# Reading a minibinder's interface with a DUF6573 family protein

The starting design is a helical minibinder of 70 residues that rests its second and fourth helices against a bacterial DUF6573 family protein.

Target sequence, possibly one domain of the protein: MQQPEHPNNLFGEPIHVYARAQAIADGNLIDVSDTAREAGFHIPVALTAAAWSDCVAWSNEDSQRQVQQDEAGRLWDVLWMASLAARRAPGAETVLFSLYRVPRGGRAVRPRRTTLRLIVGPGDDAAPVITILTPYED

Starting binder: MTVEEIFETFKATGNFFRFARLVIREFKAGELTPEEAEELLRLVRAAGQDEDELELVRENVNEAAEEAAR

The predicted pose of the binder on its target:
């Protein structure tokens, strides 16, 4: 009986996966682990670009058009609610949670409710990591 | 910041998320004692804040205290 060496595709080649480190380098994930640690997370955390754009991104021009905010504060709100949701669902590998943020664009000045998803999964080294994404993303 | 300054900021803004971050940061910086952090949580609880959110702050303060003791 032949011994398997390591996981490969059907042709014996290593599966070429899009590494998390590459996704961060490409800007498809934004590493927020430092702020997440402040909110009580103990493993690496990243937001997808879509989640960042919807809930965090905020320019000086947005402040002038809408209401004074900044990205650091908006990011904190996401990560604080994510931490609370994770504590309310211990052991879950996927959690939906809601937060209020001012939608970027137009002239909105009041927070509106939106939903994000938190997924716990293996990182590039197989150790657990957290990805926060919009609910319609894969 | 003092207990009074932090609590007045919370009352002026109504922003618990900023309050939570401020308490955690001030505790880690040595500017609040554990007793002062608990006093702040008690004051905000009396103002109607949800217990799960207060407990998250308390857990972060406790973890910071344990980390500092190592």
């Amino acid at each position: 009986m032949q011994q398997p060496e390591h996981p490969n595709n059907l042709f014996g080649e290593p599966i070429h996966v899009y590494a998390r480190a590459q996704a961060i380098a490409d800007g498809n994930l934004i590493d927020v682990s430092d702020t997440a640690r402040e909110a009580g997370f103990h493993i690496p955390v990243a937001l997808t670009a879509a989640a960042w754009s919807d809930c965090v991104a905020w320019s000086n021009e947005d402040s002038q058009r809408q209401v004074q905010q900044d990205e650091a504060g908006r990011l904190w709100d996401v990560l604080w609610m994510a931490s609370l949701a994770a504590r309310r669902a211990p052991g879950a590998e996927t959690v939906l949670f809601s937060l209020y943020r001012v939608p970027r664009g137009g002239r909105a000045v009041r927070p509106r409710r939106t939903t994000l998803r938190l997924i716990v999964g293996p990182g590039d080294d197989a150790a657990p990591v957290i990805t926060i994404l919009t609910p319609y993303e894969d | 910041m003092t207990v009074e300054e932090i609590f007045e900021t919370f009352k002026a803004t109504g922003n618990f998320f900023r309050f939570a971050r401020l308490v955690i940061r001030e505790f880690k910086a040595g500017e609040l004692t554990p007793e002062e952090a608990e006093e702040l949580l008690r004051l905000v609880r009396a103002a109607g804040q949800d217990e799960d959110e207060l407990e998250l702050v308390r857990e972060n303060v406790n973890e910071a205290a344990e980390e500092a003791a190592r």

Every structure and outcome here is a computed prediction, not a laboratory measurement.

The binder's Phe16, Phe17, Ala20, Ile24, Leu56 and Val57 gather around the target's Trp80. Nearby, arginines on binder helix 2 meet the target's Glu38 and Asp77, while acidic residues in and just before helix 4 meet its Arg87 and Arg88. Each mutant carries one mutation in the binder and is compared with the reference, the best design so far.

## Along helix 2

How does Arg21His compare with the starting design?

It ranks far worse. Arg21 lies against the target's Trp76 and forms a salt bridge with Glu38, whereas the histidine mutant cannot be placed reliably. Histidine is shorter and mostly uncharged, so it probably cannot do both jobs.

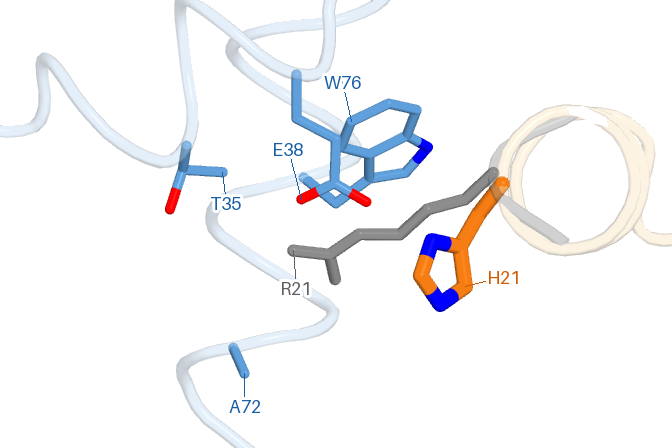
Arg21His is overlaid on the earlier pose, with the old side chain gray, the new one orange, and target residues including Glu38 and Trp76 blue. The close-ups each come from a single predicted structure, whose polar contacts are dashed; the description keeps to bonds found in a majority of the models.

What happens with Arg18Gly?

This mutant ranks worse. Arg18 hydrogen-bonds to the backbone of the target's Gly73 and pairs with Asp77. Glycine has no side chain for either interaction and tends to loosen helices, which may explain why the binder's position becomes uncertain.

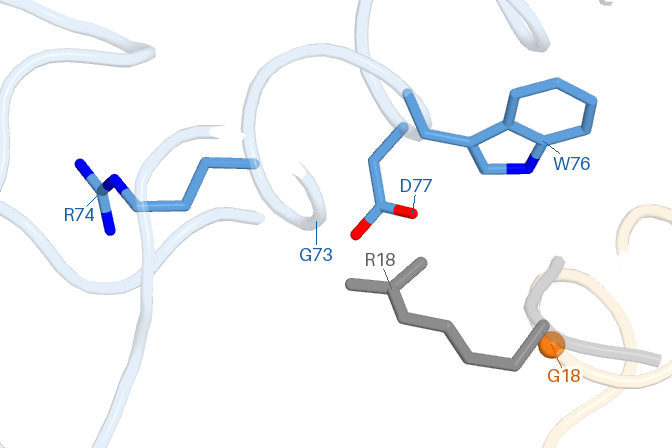
Arg18Gly is shown with the target's Gly73, Arg74, Trp76 and Asp77.

Where does Ile24Met rank?

Far worse than the reference. Ile24 rests on the target's Trp80, and with methionine no dependable arrangement emerges. Both residues are hydrophobic, so the longer, more flexible shape may be the problem.

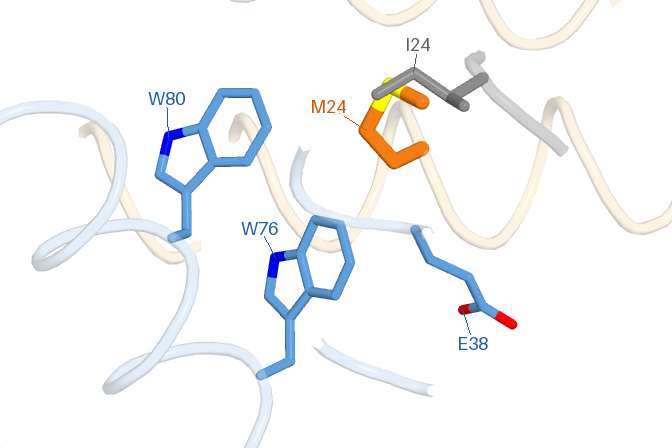
Ile24Met appears beside the target's Glu38, Trp76 and Trp80.

## Helix 4 near Gly40 and Arg87

What does Asn60Ala do to the design?

It ranks far worse, and the modelled complex becomes doubtful. Asn60 hydrogen-bonds to the backbone of Gly40, in a target loop. Alanine gives up both the amide and some reach, and this mutant alone cannot say which matters.

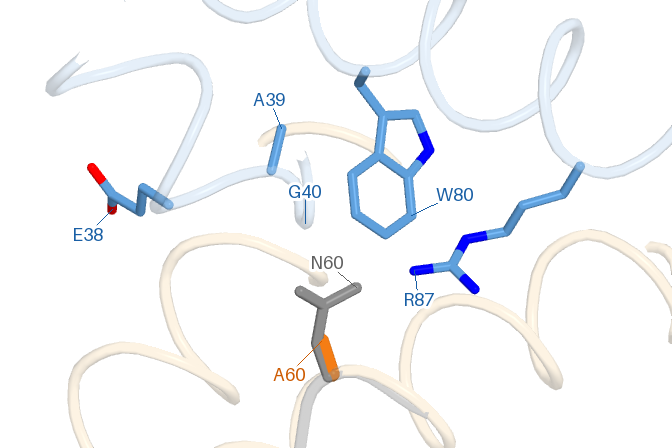
Asn60Ala is laid onto the earlier pose near the target's Glu38, Ala39 and Gly40.

How does Glu59Ser fare?

It ranks better and becomes the reference. Glu59 lies against the target's Arg87 in a salt bridge, while serine makes a hydrogen bond to the same arginine. Exposed salt bridges often gain little over contact with water, so a compact hydroxyl may suffice, though the contacts do not fully explain the gain.

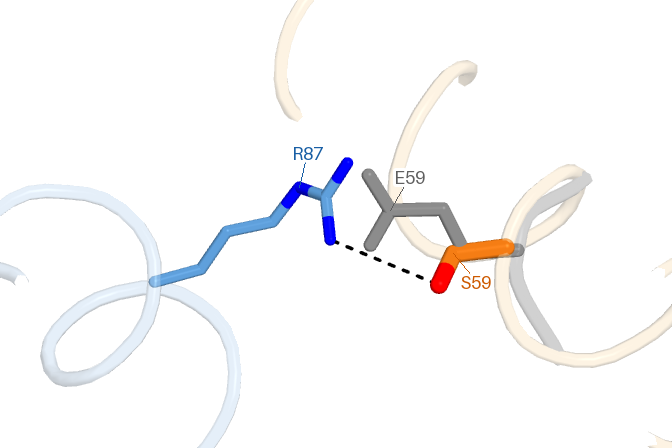
Glu59Ser is shown with the target's Arg87.

With serine in place, what comes of Ser59Thr?

The mutant ranks far worse. Threonine has a hydroxyl like the one Ser59 offers the target's Arg87, yet the prediction settles on no clear binding mode. Since the larger glutamate is tolerated, branching next to the helix backbone is a likelier cause than size.

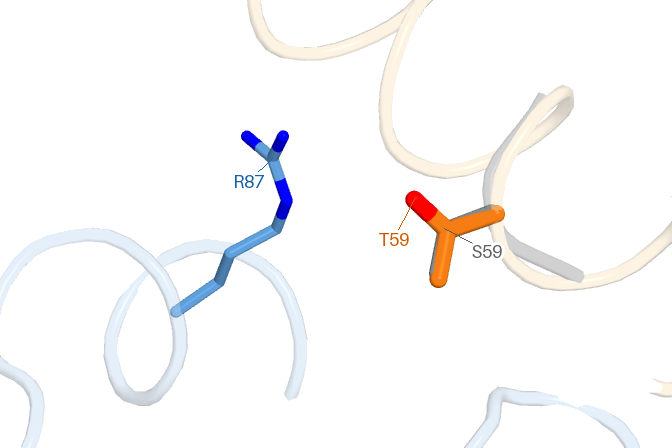
Ser59Thr appears next to the target's Arg87.

What is the effect of Asn60Gln?

It ranks about the same, so the reference keeps asparagine. Now that position 59 is serine, Asn60 only grazes the target's Glu38, Ala39, Gly40 and Trp80. Glutamine reaches farther, hydrogen-bonding to the Glu38 backbone and resting on Ala39 and Gly40. The cost of ordering a flexible side chain may offset these contacts.

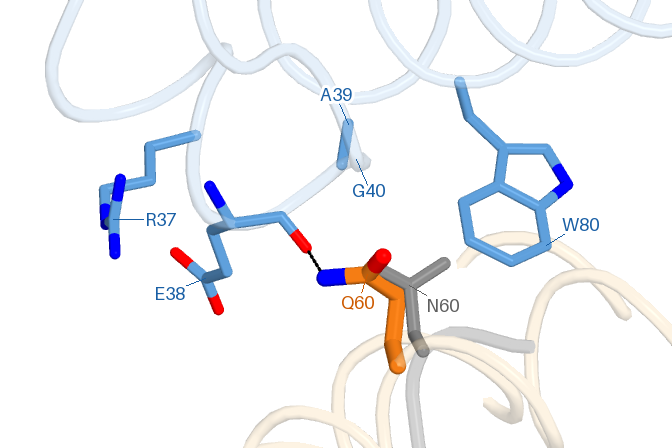
Asn60Gln is shown near the target's Glu38, Ala39, Gly40 and Trp80.

## Around Arg88 and Trp80

How does Asp52Glu compare?

It ranks far worse. Asp52 sits against the target's Arg88 and forms a salt bridge with it. Glutamate keeps the charge but leaves the binder's placement unresolved, suggesting that the acid's exact position matters.

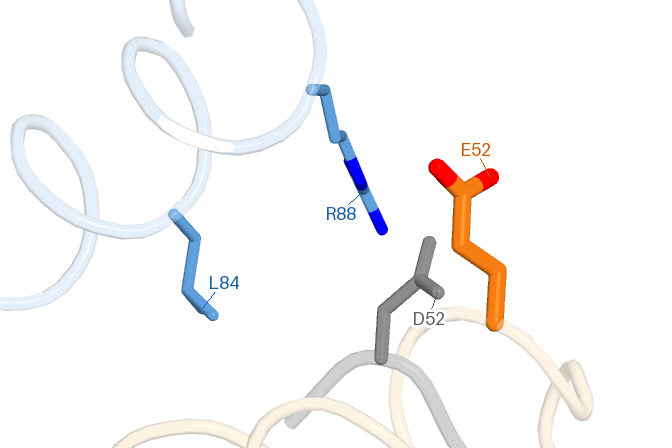
Asp52Glu appears with the target's Leu84 and Arg88.

Where does Ala20Ser land?

This one ranks worse. Serine touches the target's Trp80 just as alanine does, but the binder's Arg18 loses its bonds to Gly73 and Asp77, and its Leu56 leaves Arg87. A hydroxyl in this hydrophobic cluster may nudge the binder enough to disturb contacts on both helices.

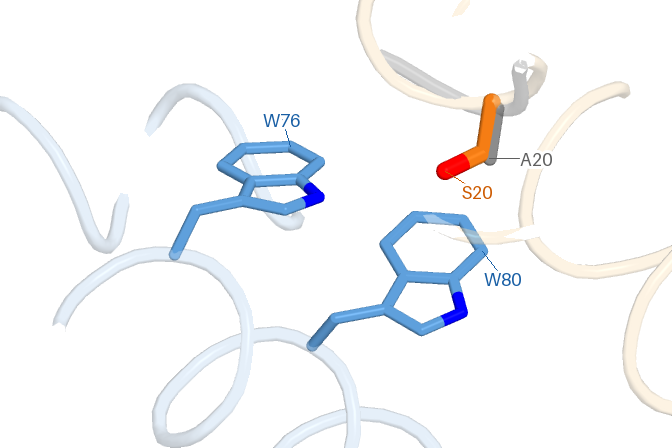
Ala20Ser is shown beside the target's Trp76 and Trp80.

What follows from Asp52Val?

The design ranks worse. The salt bridge to the target's Arg88 disappears, and the binder sits differently, with Val52 against the target's Val67. Taken with the glutamate mutant, this suggests that a short acid helps fix the binder's original position.

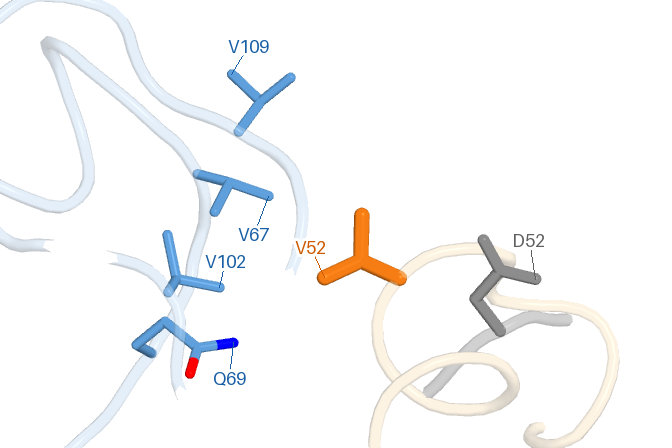
Asp52Val is shown with the old binder laid onto the new pose, near the target's Val67, Gln69, Val102 and Val109.

How does the design respond to Leu56Ala?

It ranks far worse, with no trustworthy placement. Leu56 fits among the target's Trp80, Ser83, Leu84 and Arg87. Alanine's methyl group probably leaves a gap where leucine seats helix 4 against the target helix.

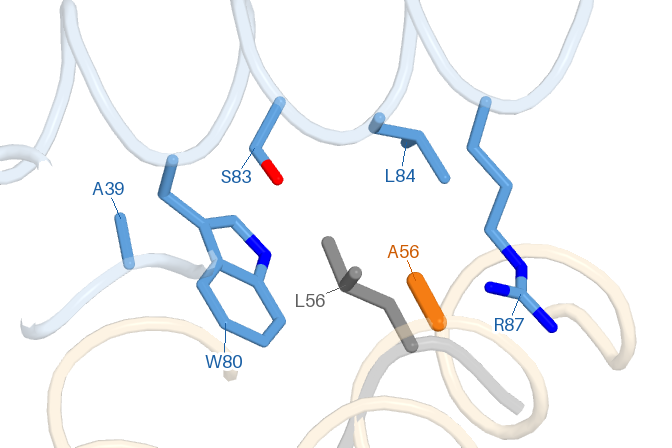
Leu56Ala is overlaid on the earlier pose among the target's Trp80, Ser83, Leu84 and Arg87.

## The phenylalanines of helix 2

What results from Phe16Met?

The mutant ranks far worse. Phe16 leans on the target's Trp80, and with methionine the way the proteins meet is uncertain. A rigid aromatic ring probably supports tryptophan better than a flexible chain does.

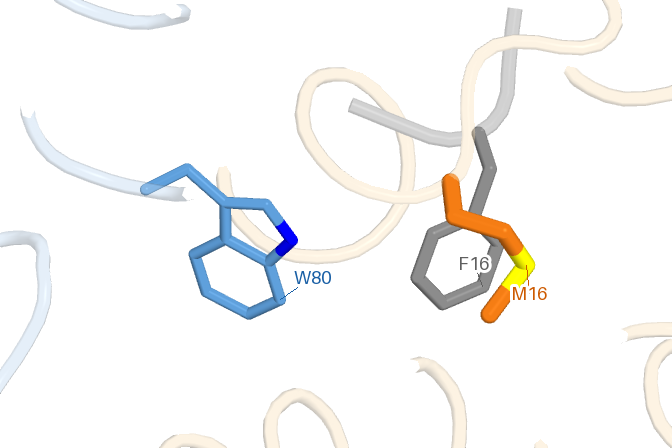
Phe16Met is laid onto the earlier pose beside the target's Trp80.

How does Phe17Tyr rank?

It ranks worse. Both residues make a backbone hydrogen bond to the target's Trp76 and lie against Asp77, Trp80 and Met81. The contacts therefore leave the drop unexplained, although the added hydroxyl may be awkward to accommodate.

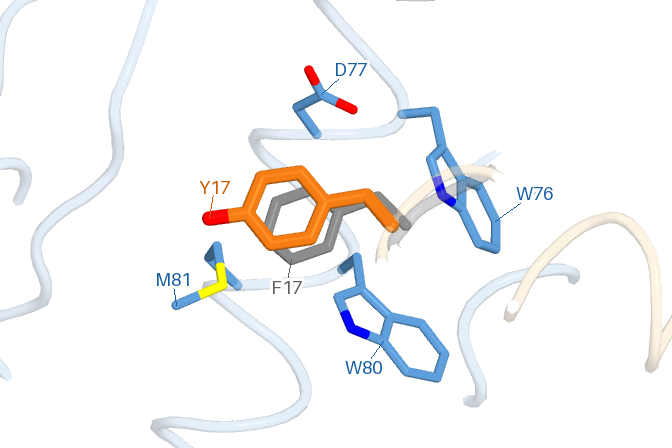
Phe17Tyr appears with the target's Trp76, Asp77, Trp80 and Met81.

## Helix 4 and the loop holding Gly40 and His42

What does Asn60Ser bring?

It ranks far worse. Asn60 only brushes the target around Ala39 and Gly40, yet shortening it leaves no convincing complex. Serine and alanine both fare poorly while glutamine holds level, which points to size more than polarity.

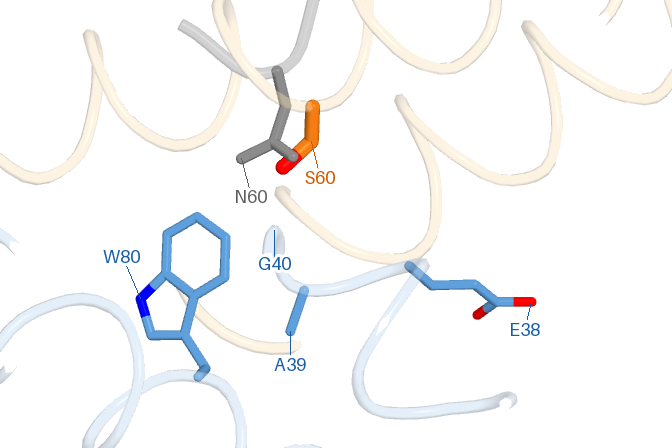
Asn60Ser is shown with the target's Glu38, Ala39, Gly40 and Trp80.

Where does Glu63Ser fall relative to the reference?

It ranks far worse, and the binder's location becomes unclear. Glu63 hydrogen-bonds to the target's His42. Serine is uncharged and probably too short to span that distance.

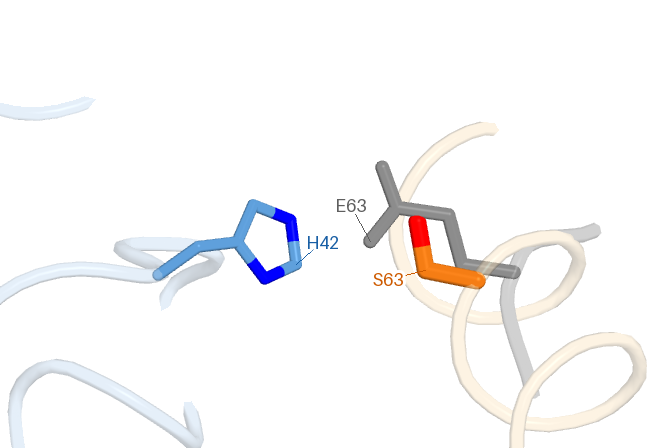
Glu63Ser appears near the target's His42.

What happens with Asn60Ile?

It ranks far better and becomes the reference. Where asparagine makes only glancing contact, isoleucine settles against the target's Ala39 and Gly40. Elsewhere, the binder's Glu53 gains a hydrogen bond to Trp80, while Ile24 loses touch with that ring. Alanine and serine seem too small here, and glutamine reaches the same patch without benefit, so firm hydrophobic bulk is the likely advantage.

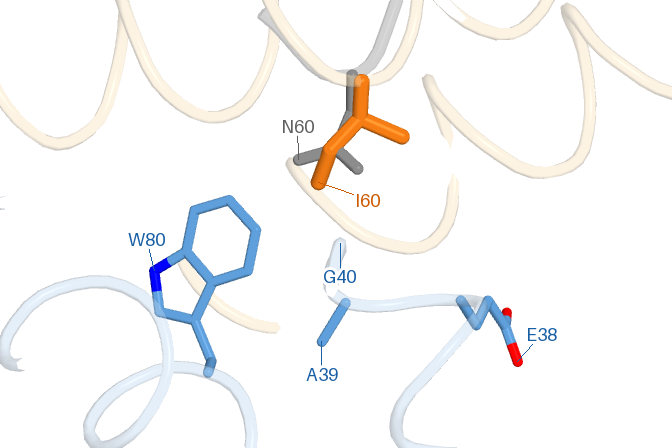
Asn60Ile is shown with the target's Glu38, Ala39, Gly40 and Trp80.

## What this target wants from a binder

The best design carries Glu59Ser and Asn60Ile. It ranks far better than the start, and its interface is predicted with confidence.

Final binder: MTVEEIFETFKATGNFFRFARLVIREFKAGELTPEEAEELLRLVRAAGQDEDELELVRSIVNEAAEEAAR

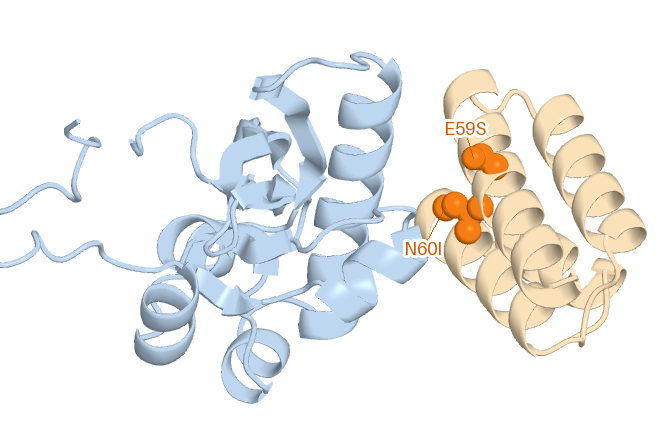
The final complex shows the target in pale blue and the binder in pale orange, with side chains that differ from the start as orange spheres.

The predictions favor a closely fitted hydrophobic cluster around the target's Trp80: phenylalanines at binder positions 16 and 17, a small alanine at 20 and a full-sized leucine at 56. Isoleucine is preferred to methionine at 24, although it no longer touches Trp80 in the final design. At 60, they favor isoleucine against the target's Ala39 and Gly40.

Around this cluster, they favor polar side chains of the appropriate reach. The binder's Arg18 pairs with the target's Asp77, Arg21 with Glu38, Asp52 with Arg88 and Glu63 with His42. Serine is the best residue tried at 59, though it makes no notable target contact in the final model.

The changes to avoid are shrinking positions 18, 21, 56, 60 or 63, adding hydroxyls at 17 or 20, and removing the acid at 52. Even mild-looking swaps, such as Phe16Met, Asp52Glu and Ser59Thr, rank far worse, so the predictions favor matching shape and length as well as chemistry.